# Reshaping a minibinder against a Streptomyces STAS domain

The target, a STAS domain-containing protein from an unclassified Streptomyces: MSYDQPRIEVLLDQDEVRVVVLSGEFDIDNVEPVREVLTAAARDGVRRVVDVTRLVFADSSLLTTLLASRRDGPLVLAGPVPPQFAQLLRLSSAESVLEIAPTLDDARSFRPSPRRDP

The starting minibinder, 94 residues long: SSNLSIEEKLEELREAFEAFGLEEDYDDIIEYAKELIEEKPEPVERSVRKHRRRGKLQSVDDIDYSLFDEDDPELDEPYLKAQLIQYAVNLLAQ

Predicted starting complex, target first:
């Protein structure tokens, strides 16, 4: 059993914030539970924070899952973002559309900007 | 898939990026994809191939446009690039 087994930890809600901690390696085989927990959090009406600091590896399937989750509401990533995933975010231009806070505490305090217009 | 040479794979990828108007992103994305494969030695590469084979993006025809949204078009480019990056990784890992 690899130490890089994917782990998803959902922290107890605090101040209407749900933190989802991602650890290990994520790819197409194990990303569906991430989508499920983020969808449930959006349905519950809490602010959603994804702690990415413990990612060992993540491919575009995780990135696509996070982008798709934005349709359900605001999402904040808590950094520092590990170098491999940070490069993926930059190369895909996802940094322009995903809110990334420098720390978990900053992410918990983040208030998303109102959507511009319809 | 075929047993494409590395040169043939790179040409196919260049053509795909050009078709989507992303030729300026090609060099950086290819460098990233190569680095990613090097961090995954052949046994890991075989594991990546196994996972990649069960996922999408074995061809440019596998690109999923369902996230493209007239009401939120700012996600279109990241969504497309994420998939093209994965396509590059999948092809080079073969």
């Amino acid at each position: 059993m690899s130490y890089d087994q994917p782990r998803i930890e959902v922290l107890l809600d605090q101040d209407e914030v749900r933190v989802v901690v991602l650890s290990g390696e994520f790819d197409i085989d194990n990303v569906e539970p991430v989508r499920e927990v983020l969808t449930a959090a959006a349905r519950d009406g809490v602010r959603r924070v994804v702690d990415v600091t413990r990612l060992v590896f993540a491919d575009s399937s995780l990135l696509t899952t996070l982008l798709a989750s934005r349709r359900d509401g605001p999402l904040v990533l808590a950094g520092p973002v590990p170098p491999q995933f940070a490069q993926l975010l930059r190369l895909s231009s996802a940094e322009s559309v995903l809110e990334i806070a420098p720390t978990l505490d900053d992410a918990r305090s983040f208030r998303p900007s109102p959507r511009r217009d319809p | 898939s075929s047993n494409l040479s590395i040169e043939e794979k790179l040409e196919e990828l260049r053509e795909a990026f050009e078709a989507f108007g992303l030729e300026e992103d090609y060099d950086d994305i290819i460098e990233y994809a190569k680095e990613l494969i090097e961090e995954k030695p052949e046994p890991v590469e075989r594991s990546v191939r196994k996972h990649r084979r069960r996922g999408k993006l074995q061809s440019v025809d596998d690109i999923d446009y369902s996230l493209f949204d007239e009401d939120d078009p700012e996600l279109d480019e990241p969504y497309l690039k994420a998939q093209l990056i994965q396509y590059a990784v999948n092809l080079l890992a073969q």

Let us begin with the site. The binder's helix 4 lay along a largely hydrophobic target surface that included Leu63, Leu67, Leu88, Leu91 and Val97, with Arg70 and Arg71 at its edge. Helix 2 reached target Phe57 and Leu91, while helix 3 faced an acidic target loop carrying Asp27 and Asp29.

All structures and shifts in binding described here were computed, and none was checked by experiment. Each variant was built on, and compared with, the best design so far, which we will call the template. Residues belong to the binder unless marked as the target's.

## Ile29 to Glu, Glu74 to Arg

This first variant was expected to reduce affinity. Glu74, on helix 4, had formed a salt bridge with target Arg70, and arginine put two positive charges side by side instead. Repulsion was a plausible cost, though the other swap also set a charge against greasy target Leu91.

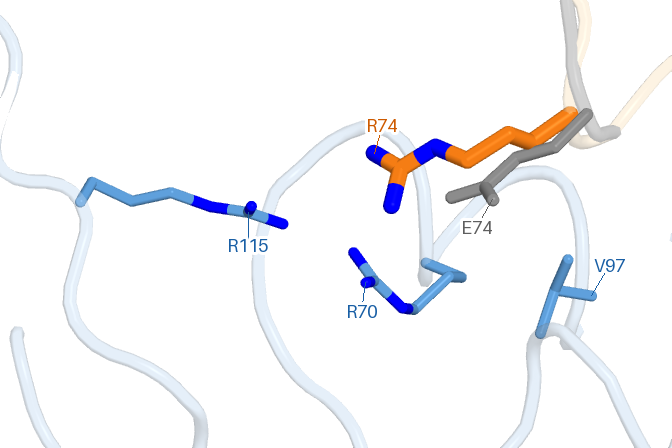
Glu74 to Arg near target Arg70, with the old side chain gray, the new one orange and target residues blue. Each close-up shows one of several predicted models, with close polar atoms joined by dashes; only those that persist from model to model count as bonds in the text.

## Arg54 to Lys, Pro78 to Ile, Tyr79 to Ile, Ile85 to Val

Together, these swaps were predicted to be damaging. Lys54 gained a salt bridge to target Asp29, and both new isoleucines touched target Leu67. But Val85, one carbon shorter, kept only target Leu88 and let go of Leu91 and Ser92, perhaps loosening helix 4.

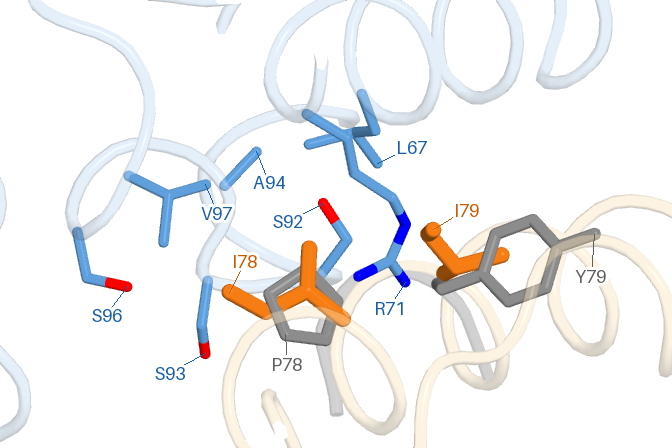
Pro78 to Ile and Tyr79 to Ile beside target Leu67, Ala94 and Val97.

## Lys40 to Asn, Leu75 to Glu, Glu77 to Arg, Tyr79 to Ile

This combination was expected to enhance affinity, and it became the template. On helix 4, Leu75 had merely rested against target Arg70 and Val97. Glutamate kept the Val97 contact and paired with target Arg70 and Arg115, although Glu74 lost its own bridge. Position 79 moved from target Thr64 to Leu67, a natural partner for isoleucine. Asn40, in a loop, stayed on target Phe57, now joined by Pro43 and Val44, while Arg77 found no lasting partner. No swap could claim the gain alone.

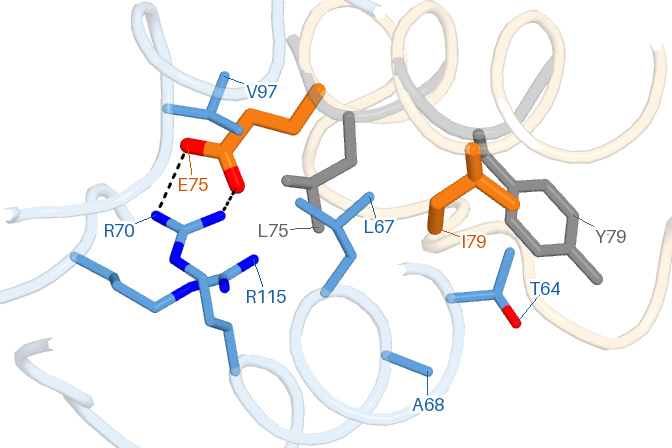
Leu75 to Glu and Tyr79 to Ile with target Leu67, Arg70, Val97 and Arg115.

## Asp28 to Trp, Glu42 to Val, Pro43 to Val, Gln86 to Tyr

Here affinity was expected to fall sharply. Gln86, on helix 4, had hydrogen-bonded to the backbone of target Ser60; tyrosine stayed close but lost that bond, which may have mattered. Val43 kept proline's neighbors, and positions 28 and 42 remained peripheral.

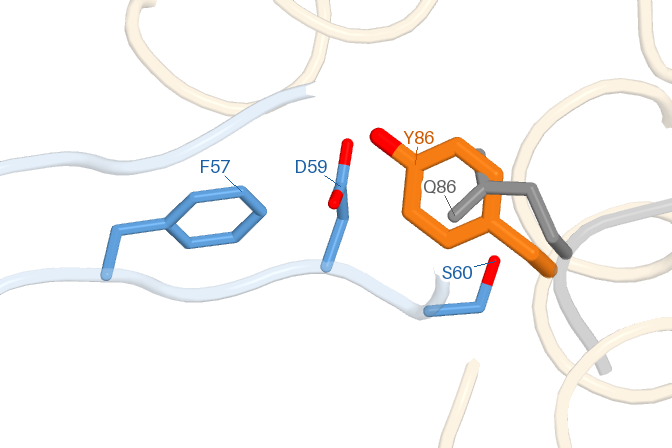
Gln86 to Tyr next to target Asp59 and Ser60.

## Tyr32 to Arg, Ala82 to Leu

The pair was predicted to be damaging. On helix 2, Tyr32 had covered target Gln87, Leu88 and Leu91, whereas arginine reached only Leu91. On helix 4, Leu82 touched more residues than alanine but lost the backbone hydrogen bond to target Ser60, suggesting that its bulk disturbed a close fit.

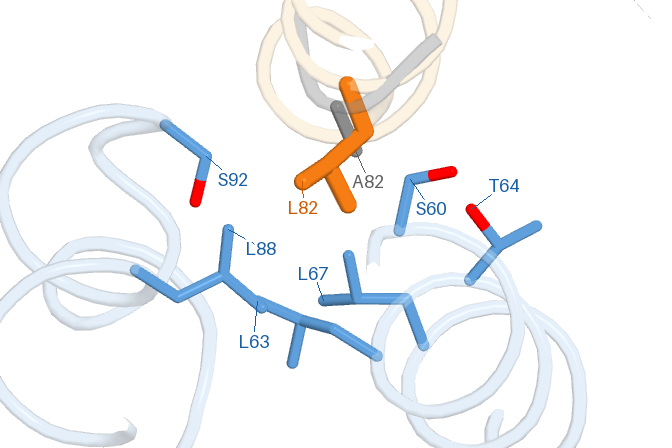
Ala82 to Leu among target Ser60, Leu63, Leu88 and Ser92.

## Asn3 to Gly, His51 to Asn

Both swaps together were predicted to be tolerated, and the template stayed. His51, on helix 3, had leaned on target Ile28 and hydrogen-bonded to target Ser61. The shorter asparagine hardly reached the surface, so those contacts seemed dispensable. Position 3 lay outside the interface.

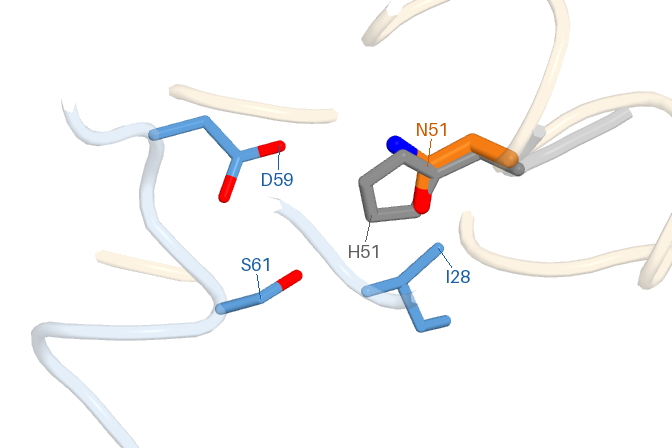
His51 to Asn near target Ile28, Asp59 and Ser61.

## Tyr32 to Val, Phe68 to Tyr, Pro78 to Phe, Gln86 to Tyr

This variant was predicted to be severely damaging. Val32 gave up target Gln87 and Leu88, and Tyr68 lost a loop backbone bond to target Arg71. Phe78 brought a large ring to the same neighbors that proline had, while Tyr86 reached toward target Ile28. Lost packing and added bulk may both have contributed.

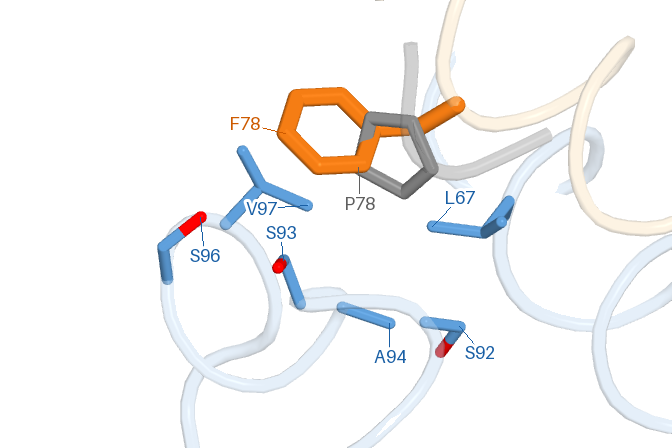
Pro78 to Phe against target Leu67, Ser93, Ala94 and Val97.

## Val44 to Ile, Lys56 to Arg, Asp72 to Arg, Pro78 to Asn

Affinity was expected to stay about level, so nothing was carried forward. Ile44 and Arg56 kept their respective partners, target Phe57 and Ile28. Asn78 hydrogen-bonded to the backbone of target Ser92 and Ser93, possibly offsetting the placement of Arg72 beside positive target Arg71.

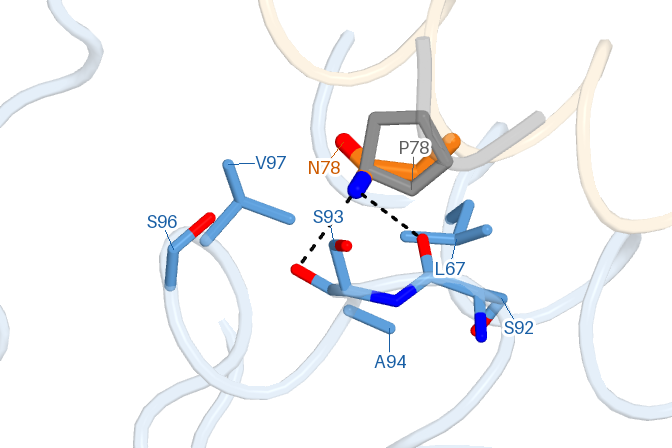
Pro78 to Asn beside target Ser92 and Ser93.

## Asn40 to Thr, Glu42 to Leu, Asp71 to Trp, Lys81 to Thr

A large drop in affinity was expected, and the binder shifted on the target. Thr81, on helix 4, lacked lysine's hydrogen bond to target Ser93, while Thr40 and Pro43 both left target Phe57. Leu42 and Trp71 added hydrophobic surface with no steady partner to bury it.

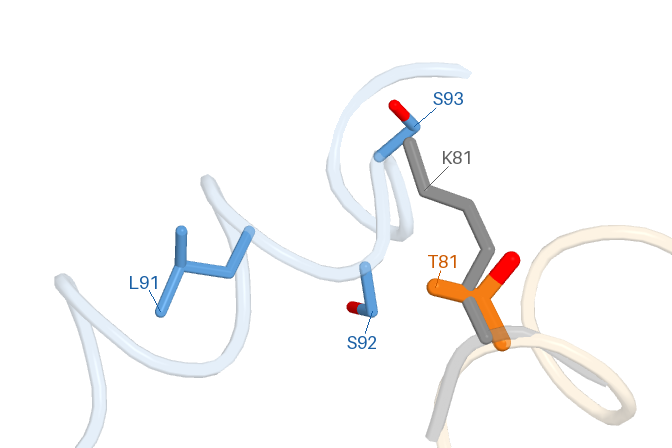
Lys81 to Thr near target Leu91, Ser92 and Ser93.

## Pro43 to Lys, His51 to Arg, Leu67 to Asp, Ile85 to Ala

These swaps were expected to reduce affinity. Helix 3 gained attractive salt bridges, from Lys43 to target Asp4 and Glu25 and from Arg51 to target Asp59. Yet Ala85 abandoned nearly all of isoleucine's packing, Ala82 lost its contacts, and Asp67 left target Arg71. The new charge pairs apparently could not compensate.

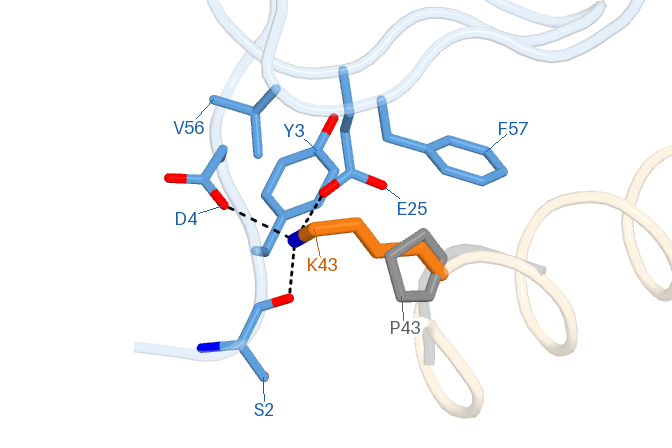
Pro43 to Lys with target Asp4, Glu25 and Phe57.

## Asp28 to Leu, Ile29 to Gln, Glu42 to Ala, Lys81 to Leu

This set was predicted to be tolerated, leaving the template unchanged. Gln29 traded packing on target Leu91 for a bond to its backbone, and positions 28 and 42 stayed marginal. Leu81 kept target Ser92 but lost the bond to target Ser93, so that bond did not appear essential.

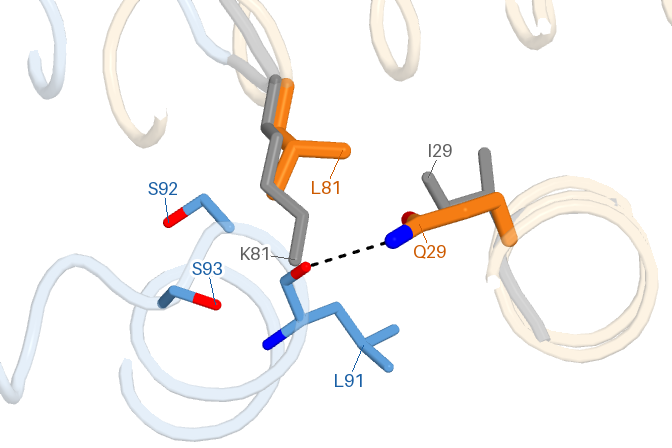
Lys81 to Leu and Ile29 to Gln around target Leu91, Ser92 and Ser93.

## Tyr32 to Phe, Val44 to Leu, Arg46 to Val, Ser47 to Asp

The variant was expected to reduce affinity greatly. Phe32 lost target Leu88. Along helix 3, Leu44 left target Phe57, Val46 could not replace arginine's bridge to target Glu25, and Asp47 lost serine's bond to target Asp59. Removing a positive charge and adding a negative one probably suited this acidic patch poorly.

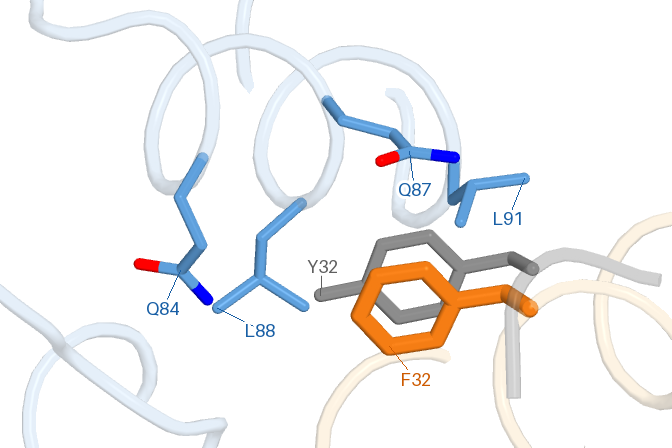
Tyr32 to Phe beside target Gln87, Leu88 and Leu91.

## His51 to Tyr, Leu67 to Gln

Little change in affinity was expected, and the template stood. Tyr51 kept target Ile28 without bonding to target Ser61, and Gln67 only grazed target Arg71, which gained a salt bridge from Asp76. Again, histidine seemed replaceable.

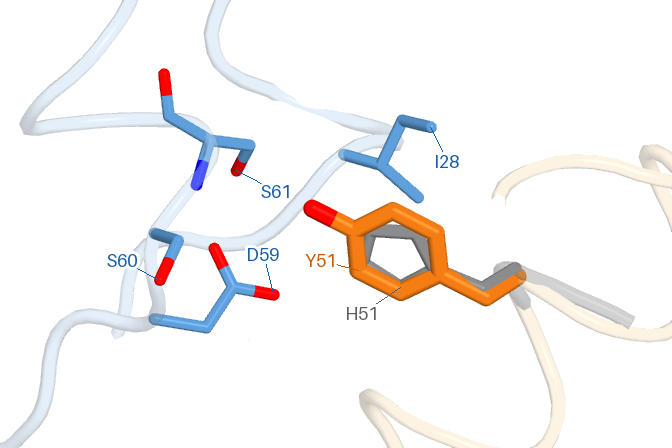
His51 to Tyr near target Ile28 and Ser61.

## Leu36 to Asp, Leu67 to Glu, Asp69 to Ile, Asp71 to Phe

The result was predicted to be highly damaging, with the binder displaced. Leu36, on helix 2, had packed against target Phe57 and Gln84. Aspartate, short and charged, held neither, and Pro43 and Val44 also left that ring, a likely cost. In the loop, Glu67 found target Arg35, Ile69 forfeited a bridge to target Arg115, and Phe71 had no partner.

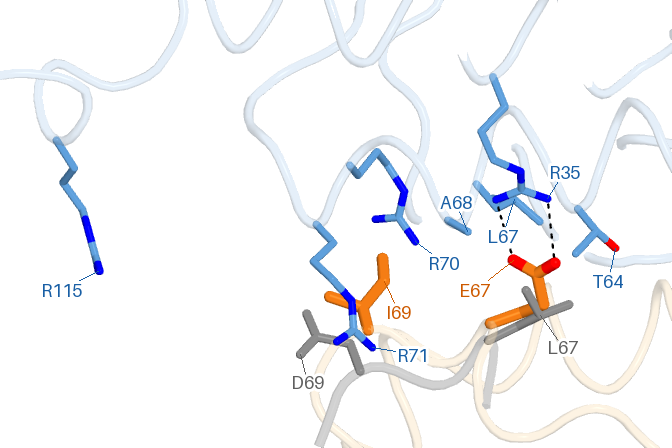
Leu67 to Glu and Asp69 to Ile with target Arg35, Arg70, Arg71 and Arg115.

## Asp28 to Lys, Lys81 to Phe, Ala82 to Ile, Gln86 to Glu

Lower affinity was expected here. Ile82, like leucine earlier, lost the backbone bond to target Ser60. Glu86 still bonded to that serine but brought a negative charge beside target Asp59. Either could have been costly. Phe81 retained only target Ser92, and Lys28 stayed peripheral.

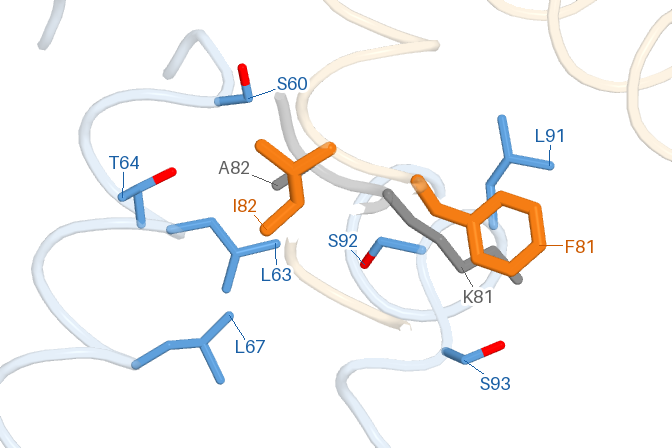
Ala82 to Ile and Lys81 to Phe near target Ser60, Leu63 and Ser92.

## Arg46 to Gln, Arg53 to Tyr, Ser66 to Phe, Ala82 to His

This variant was predicted to be very damaging, and it could not be placed reliably on the target. The arginines had paired with target Glu25 and Asp29, and Ser66 had bonded to target Arg71 through the backbone. Histidine may have crowded alanine's spot, but no new contacts could be trusted to show it.

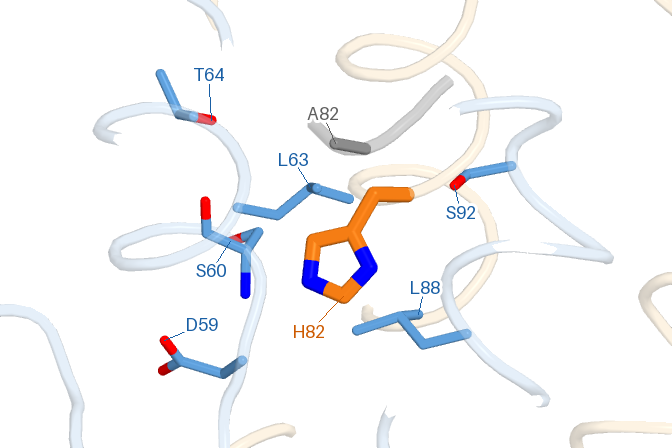
Ala82 to His with target Ser60, Leu63 and Leu88.

## Arg52 to Leu, Pro78 to Ala

The pair was predicted to be advantageous and became the new template. Ala78 kept just target Leu67 and Ala94, while nearby Asp72 gained a bridge to target Arg70 and Glu75 settled onto target Leu67. Small and helix-friendly, alanine may have let helix 4 seat better. Position 52, on helix 3, had no steady contact either way, though an indirect contribution remained possible.

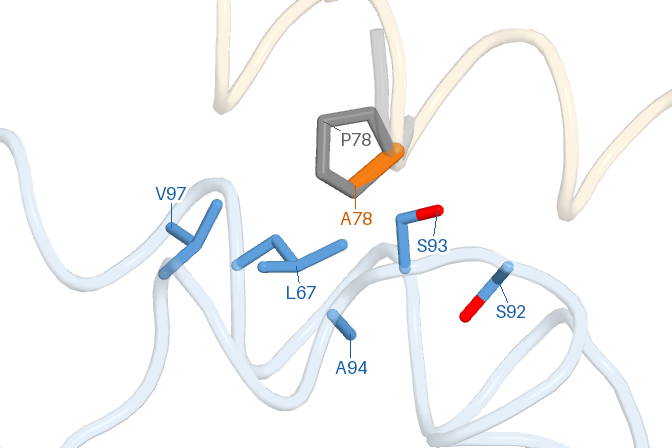
Pro78 to Ala beside target Leu67 and Ala94.

## Glu42 to Gln, Arg46 to Tyr, Lys81 to Leu, Ile85 to Leu

Affinity was expected to drop steeply, and the binder moved. Tyr46 lost the bridge to target Glu25, Leu81 lost its hydrogen bonds, and Gln42 made no lasting contact. Leu85 no longer reached target Ser92, while Tyr32 and Leu36 shed packing. Since Leu81 had been tolerated before, the shapes at 85 and 46 were likelier suspects.

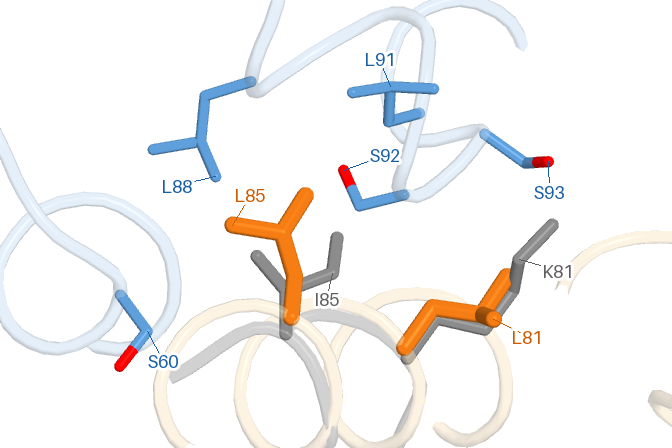
Ile85 to Leu and Lys81 to Leu near target Leu88, Leu91 and Ser92.

## Arg46 to Asn, Asp69 to Glu

These swaps were predicted to be tolerated and were not kept. Asn46 gave up target Tyr3 and Glu25, but the longer Glu69 reached from its loop to bridge target Arg71 and Arg115. One gain may have balanced the loss, or Arg46 mattered less than it had seemed.

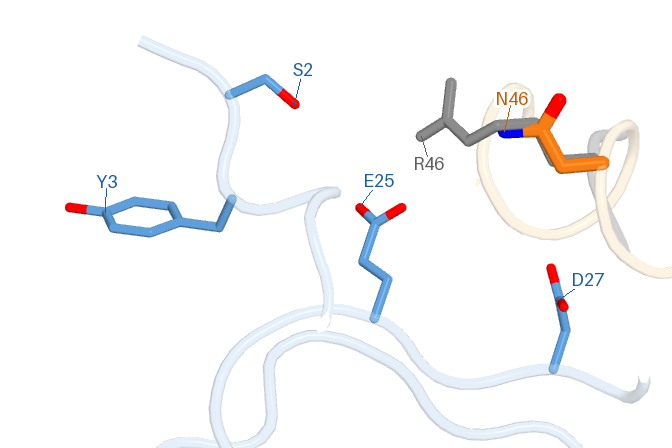
Arg46 to Asn near target Tyr3, Glu25 and Asp27.

## The final design and what the target wants

The best design combined Lys40 to Asn, Arg52 to Leu, Leu75 to Glu, Glu77 to Arg, Pro78 to Ala and Tyr79 to Ile. It was expected to bind far more tightly than the start, with a confidently modelled interface.

Its sequence: SSNLSIEEKLEELREAFEAFGLEEDYDDIIEYAKELIEENPEPVERSVRKHLRRGKLQSVDDIDYSLFDEDDPEEDRAILKAQLIQYAVNLLAQ

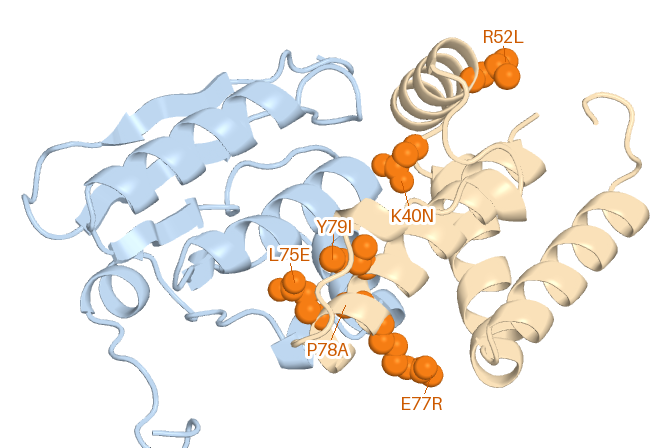
The final complex, with the target pale blue, the binder pale orange and side chains that differ from the start as orange spheres.

Because the swaps came in groups, our lessons remain inferences. The predictions favored a closely fitted hydrophobic center: Tyr32 and Ile85 on target Leu88 and Leu91, Ile79 on target Leu67, and Leu36, Pro43 and Val44 around target Phe57. They favored small side chains at 78 and 82, and glutamine at 86 bonding to target Ser60.

Around that center they favored complementary charge, with Asp72 and Glu75 facing the target's arginines and basic residues on helix 3 facing its acidic loop. Position 51 accepted asparagine or tyrosine. They disfavored bulk at 78 or 82, replacing Tyr32, Ile85 or Gln86, stripping the packing from target Phe57, and like charges beside target Arg70 or Asp59.